Mutating a minibinder against a Pedobacter LuxR-type domain

The target was an HTH luxR-type domain-containing protein from an unclassified Pedobacter, possibly just one domain of it. The binding site was a largely hydrophobic surface formed by helices and loops near the two ends of its chain.

Target sequence: MIYKSKFPLLIFKFNVQEILVLNLISEGLTNQQIGDKIFKSRRTIDGVRVMLLSKSGTKNTAALIAFGFRSGILV

Starting binder, 78 residues: SPEGMTKKEKKAIISRMIDELLEGAALERLSKAQQQRRFQRILQASLLLGVDPALSDAELEEKSRKYGAMAEAHAAAQ

Here is the predicted structure of the unmutated complex.
Amino acid sequence: MIYKSKFPLLIFKFNVQEILVLNLISEGLTNQQIGDKIFKSRRTIDGVRVMLLSKSGTKNTAALIAFGFRSGILV
Amino acid sequence: SPEGMTKKEKKAIISRMIDELLEGAALERLSKAQQQRRFQRILQASLLLGVDPALSDAELEEKSRKYGAMAEAHAAAQ
């Protein structure tokens, strides 16, 4: 019930850091580059990426980016 | 002034913005583009105020029930 396709609840499963990181992933930045940009370690970004995959139910970066656009998180 | 606001007050602002988006969507008052712009505004406000917009599983379920019922009632009245 939470994730009906016509209702924008899914986007509120993600915190600000996850959304920022997802945006930077979609721009083609590596985890190191993302960490440099938002002042976090690469290890922290590795963890955020794992969480993004888990919360989105996707298996890889390409599927994660596609999810980002379908869900409306990405513009 | 943001300097004079408690974390609770900042959270309430973000929560109200979320509810307004969900209500607007449920009542079909917002296009998909408008919903996305409202979401981006919520993200910007969250960053400015230092408050996370993420909802707990319990909050997501509560809002799903509330705005889902609102959407169903709206559709039935059309």

The binder faced this site with three helices and the loop between helices 2 and 3. Every structure and effect described here was predicted, and none comes from a binding measurement. Each mutant was built on, and compared with, the best design so far, called the parent sequence.

1. S46I changed a helix 2 serine that only grazed target Val16. Predicted affinity fell sharply, and the mutant had no reliable binding pose. A bulkier, β-branched side chain may not have fitted so close to the target.

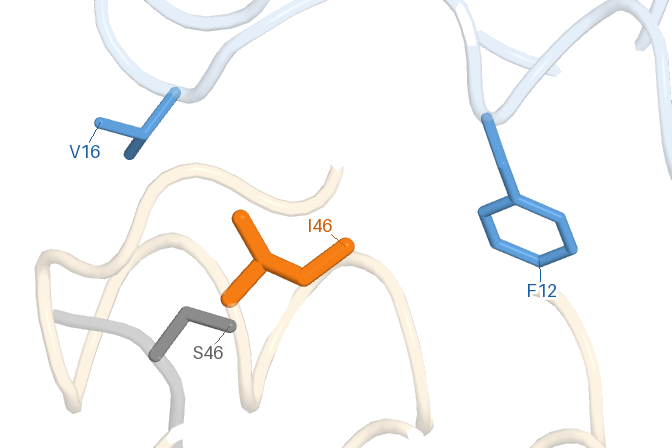
S46I beside target Phe12 and Val16, with the old side chain gray, the new one orange and target residues blue, as in all close-ups. Only one of the repeated predictions is pictured each time, with dashes for its possible hydrogen bonds; the text follows the consensus of the predictions, so the two can differ.

2. L60F replaced a helix 3 leucine that lay against target Ile2 and Leu9. Predicted affinity was essentially unchanged. The ring contacted target Leu9 and Lys13, while binder Leu21 and Ala25 reached target Pro8 and Phe7, respectively. The contacts seemed to have shifted without net benefit, and Leu60 stayed.

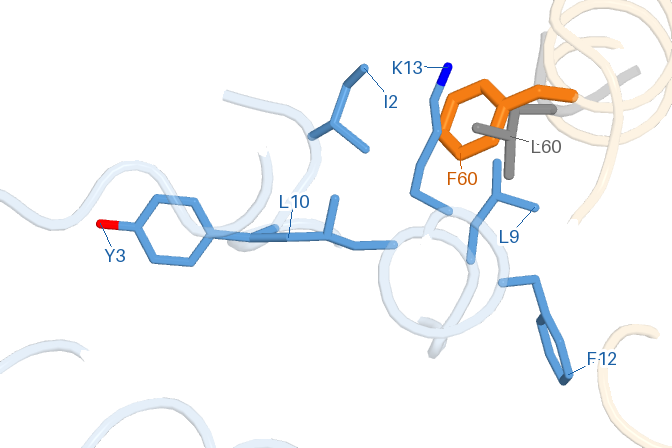
L60F with target Ile2, Leu9 and Lys13.

3. F39M altered the helix 2 phenylalanine that packed against target Ile11, Phe12 and Ile73. The mutation was expected to reduce affinity. Methionine touched target Pro8 and Ile11 but neither Phe12 nor Ile73, and a new contact from binder Leu21 to Pro8 did not compensate. A flexible chain probably covered this hydrophobic patch less well than a broad ring.

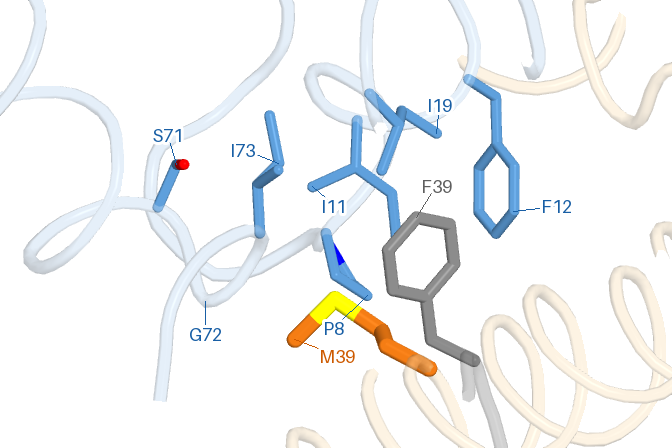
F39M among target Pro8, Ile11, Phe12 and Ile73.

4. D52V changed a loop aspartate that rested on target Asn15 and hydrogen-bonded to the backbone of Val16. Predicted affinity was far lower, and the complex could not be modelled with confidence. Valine has no side-chain acceptor, so it may have left a target backbone NH without a partner.

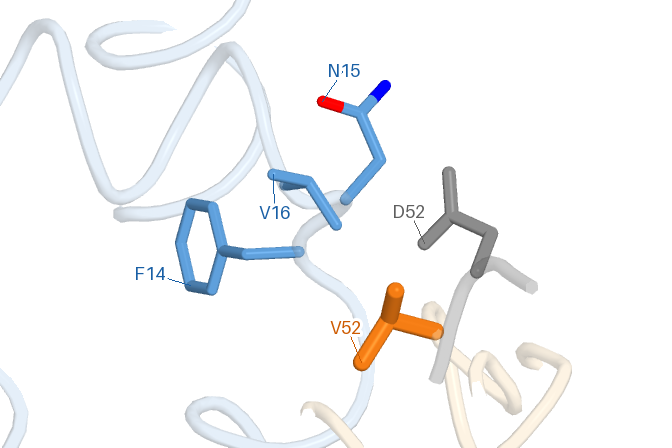
D52V next to target Asn15 and Val16.

5. L55F was made at a loop leucine that packed on target Phe12 and shared a backbone-to-backbone hydrogen bond with it. Predicted affinity fell. Both interactions persisted in the mutant, so the contacts did not explain the loss.

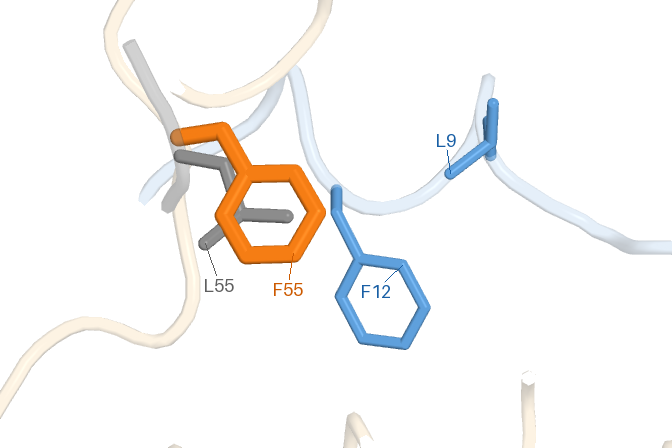
L55F with target Leu9 and Phe12.

6. Q36F replaced a helix 2 glutamine that hydrogen-bonded to the backbone of target Leu74 and touched Val75. This was expected to reduce affinity greatly, and no dependable pose emerged. The ring could not form that bond, and it may also have been too bulky beside the target's C-terminus.

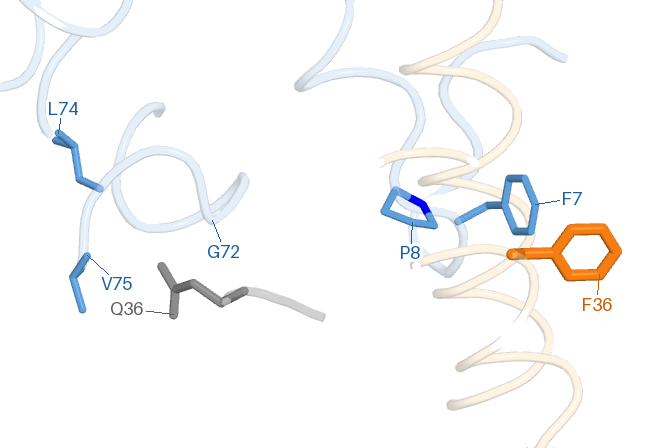
Q36F, overlaid on the parent's pose, near target Leu74 and Val75.

7. L47E put a charge in place of a helix 2 leucine that contacted target Val16. Predicted affinity held about level. Glutamate made no stable target contact, and the bond from binder Asp52 to Val16 disappeared. The contacts did not explain why these losses were tolerated. Leu47 was retained.

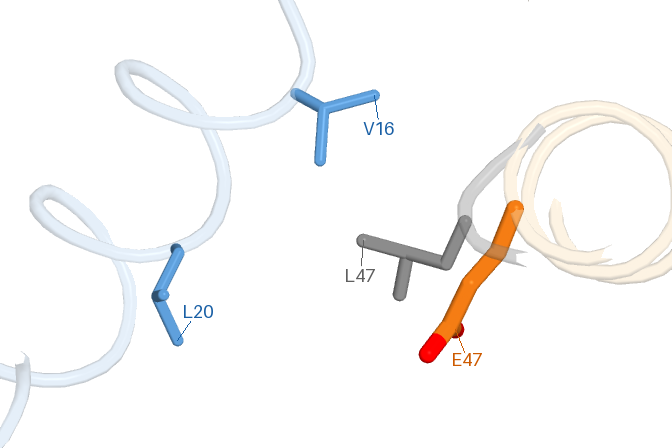
L47E near target Val16 and Leu20.

8. I42E changed a helix 2 isoleucine that sat against target Phe12. Predicted affinity dropped steeply, with no trustworthy pose. Several nonpolar binder residues surrounded Phe12, and burying a carboxylate among them would probably have been costly.

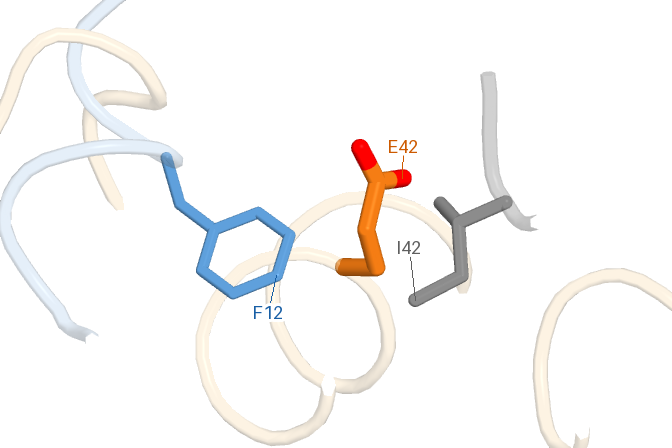
I42E, overlaid on the parent's pose, beside target Phe12.

9. A54Q lengthened a loop alanine that touched target Asn15. The mutation was expected to enhance affinity. Glutamine lay along target Lys13, Phe14 and Asn15 and hydrogen-bonded to the Lys13 backbone. Its reach and polar tip apparently suited this exposed stretch of main chain. The mutant became the parent sequence.

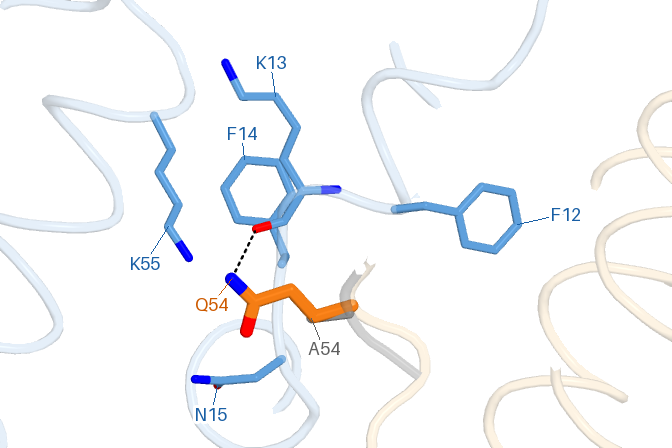
A54Q alongside target Lys13, Phe14 and Asn15.

10. Q40R replaced a helix 2 glutamine that, in the new parent sequence, only brushed target Ile73. Predicted affinity barely moved. Arginine formed a hydrogen bond to the Ile73 backbone, but at the rim of the interface this may have been worth little more than a bond to water. The mutation was not kept.

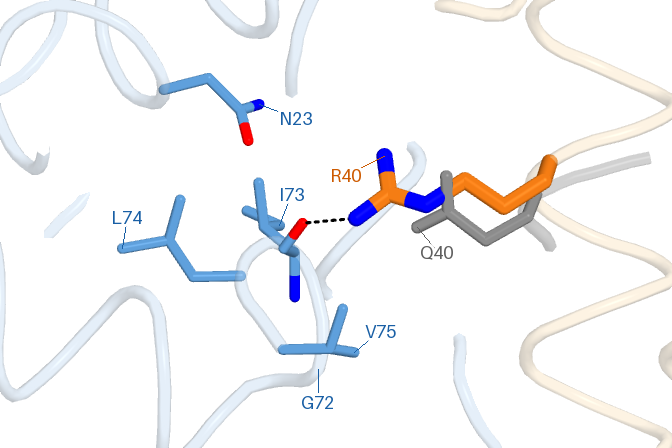
Q40R near target Gly72, Ile73, Leu74 and Val75.

11. D52Y changed the loop aspartate that still contacted target Asn15 and bonded to the Val16 backbone. Predicted affinity was much lower, and the mutant could not be placed reliably. Tyrosine can hydrogen-bond, but its hydroxyl probably lay too far out to substitute for the short carboxylate. As with valine, the target backbone would then have lost its partner.

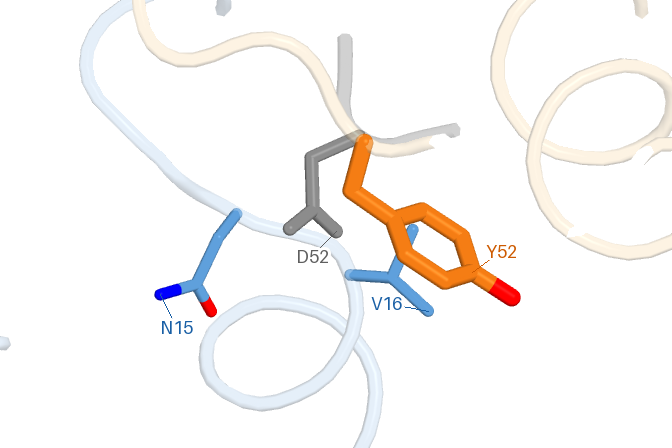
D52Y, overlaid on the parent's pose, with target Asn15 and Val16.

12. A26Y enlarged a helix 1 alanine that had no persistent target contact in the parent sequence. Predicted affinity was similar. Tyrosine reached target Lys6, while binder Leu60 lost a contact with target Phe12, so the two changes may have cancelled. Ala26 remained.

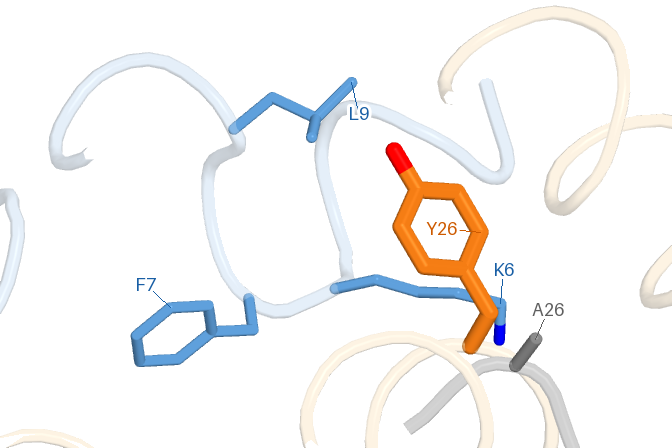
A26Y near target Lys6, Phe7 and Leu9.

13. P53F replaced a loop proline that touched only target Val16. Predicted affinity rose markedly. The ring packed against target Phe12, Asn15, Val16 and Ile19, and binder Asp52 gained packing on Val16. Binder Gln36 lost a hydrogen bond it had been making to the target Gly72 backbone, and Gln54 no longer packed on Lys13. Filling a hydrophobic hollow that proline had left open probably outweighed those losses. This mutant, carrying A54Q + P53F, became the parent sequence.

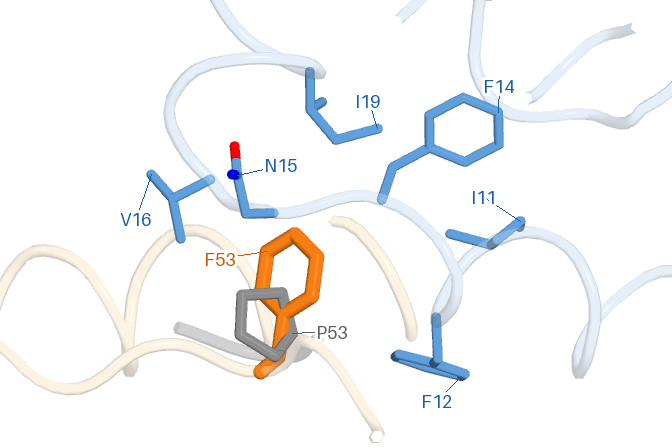
P53F among target Phe12, Asn15, Val16 and Ile19.

14. F39L altered the helix 2 phenylalanine that now contacted target Ile11, Phe12 and Ile19. Predicted affinity was lower. Leucine kept Ile11 and Phe12 but traded Ile19 for Pro8. Added contacts from binder Leu43 to target Val16 and from binder Gln54 to target Lys13 did not make up the difference. Together with the methionine result, this suggested that hydrophobicity alone was insufficient and that the ring's size and shape mattered.

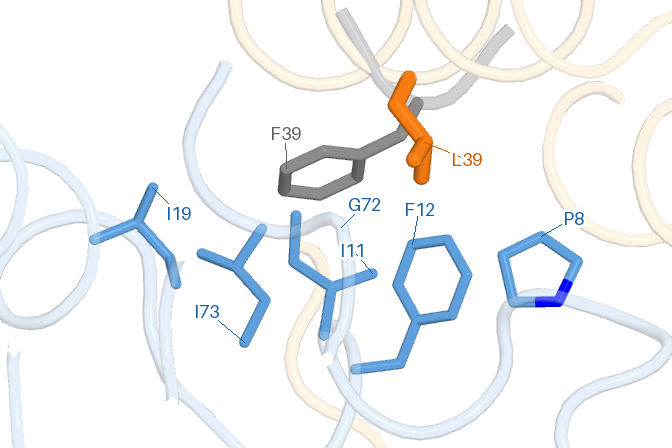
F39L among target Pro8, Ile11, Phe12 and Ile19.

15. D52I changed the aspartate that now packed on target Asn15 and Val16 while bonding to the Val16 backbone. Predicted affinity fell a long way, and no credible pose was found. Like valine and tyrosine, isoleucine presumably could not place an acceptor at that backbone. All three may also have disturbed the shape of the binder loop.

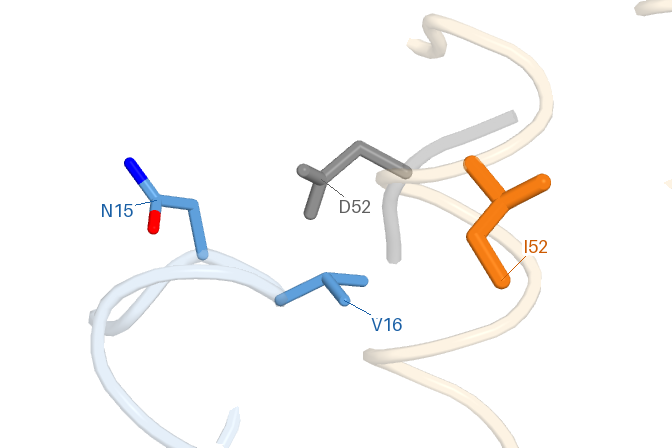
D52I, overlaid on the parent's pose, beside target Asn15 and Val16.

16. Q44A shortened a helix 2 glutamine with no lasting target contact. Predicted affinity stayed much the same. Alanine made no stable contact either, consistent with a position outside the interface. The parent sequence was kept.

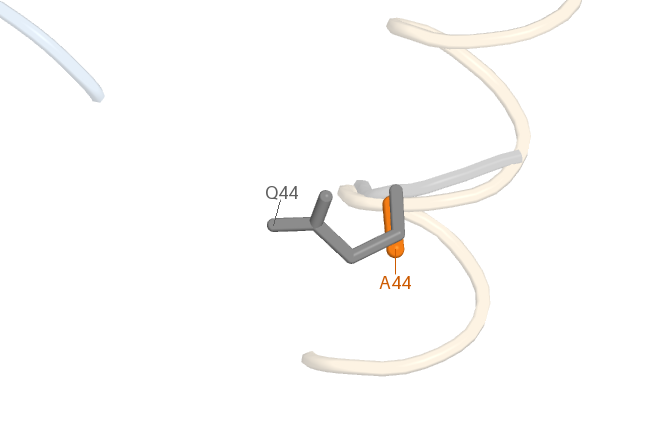
Q44A, with no target residue close enough to be drawn.

17. S64H replaced a helix 3 serine that made only slight contact with target Leu9. Predicted affinity showed no clear change. Histidine packed on target Tyr3 and Leu9, but extra contact at this edge of the site apparently added little. It was not carried forward.

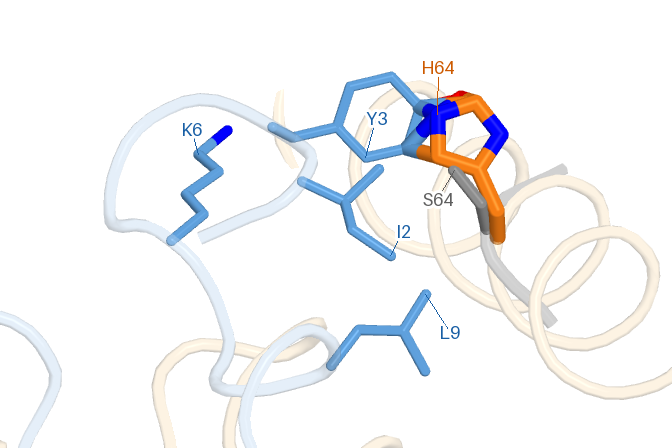
S64H near target Tyr3 and Leu9.

The best design overall was mutant 13, which differed from the start by P53F + A54Q. Its predicted affinity was far higher than that of the starting binder, and its interface was modelled with confidence.

Final sequence: SPEGMTKKEKKAIISRMIDELLEGAALERLSKAQQQRRFQRILQASLLLGVDFQLSDAELEEKSRKYGAMAEAHAAAQ

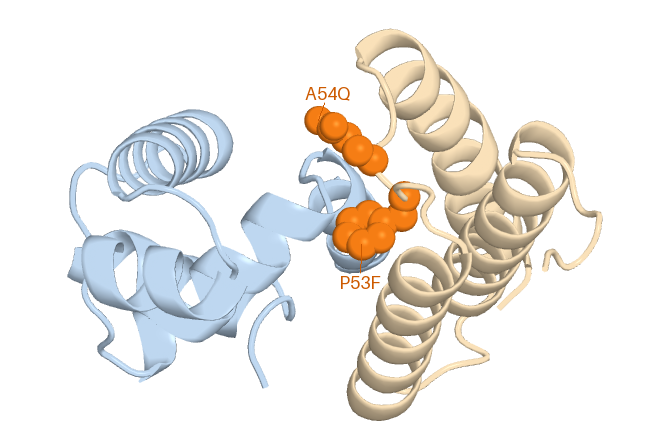
The final complex, with the target pale blue, the binder pale orange and the side chains changed by P53F + A54Q as orange spheres.

The predictions favored a hydrophobic enclosure around target Phe12, built from binder Ile18, Leu21, Phe39, Ile42, Phe53, Leu55 and Leu60. Phenylalanine was preferred at 39 and 53, where both rings also reached target Ile19, and leucine was preferred over phenylalanine at 55. On the flanks, binder Leu22 covered target Pro8 and Leu9, and binder Leu47 covered target Val16 and Leu20.

They also favored a binder loop that hydrogen-bonded to the target backbone: the short acceptor Asp52 to Val16, the longer amide Gln54 to Lys13, and the main chain of Leu55 to Phe12.

The changes to avoid, on these predictions, were hydrophobic or aromatic replacements for Asp52, a negative charge at 42, a smaller nonaromatic side chain at 39, and bulky hydrophobic residues at 46 or 36, although Gln36 was not a steady contact in the final design. Binder positions 26, 40, 44, 47, 60 and 64 each tolerated the one substitution tried, and added contacts at the rim brought no clear predicted gain.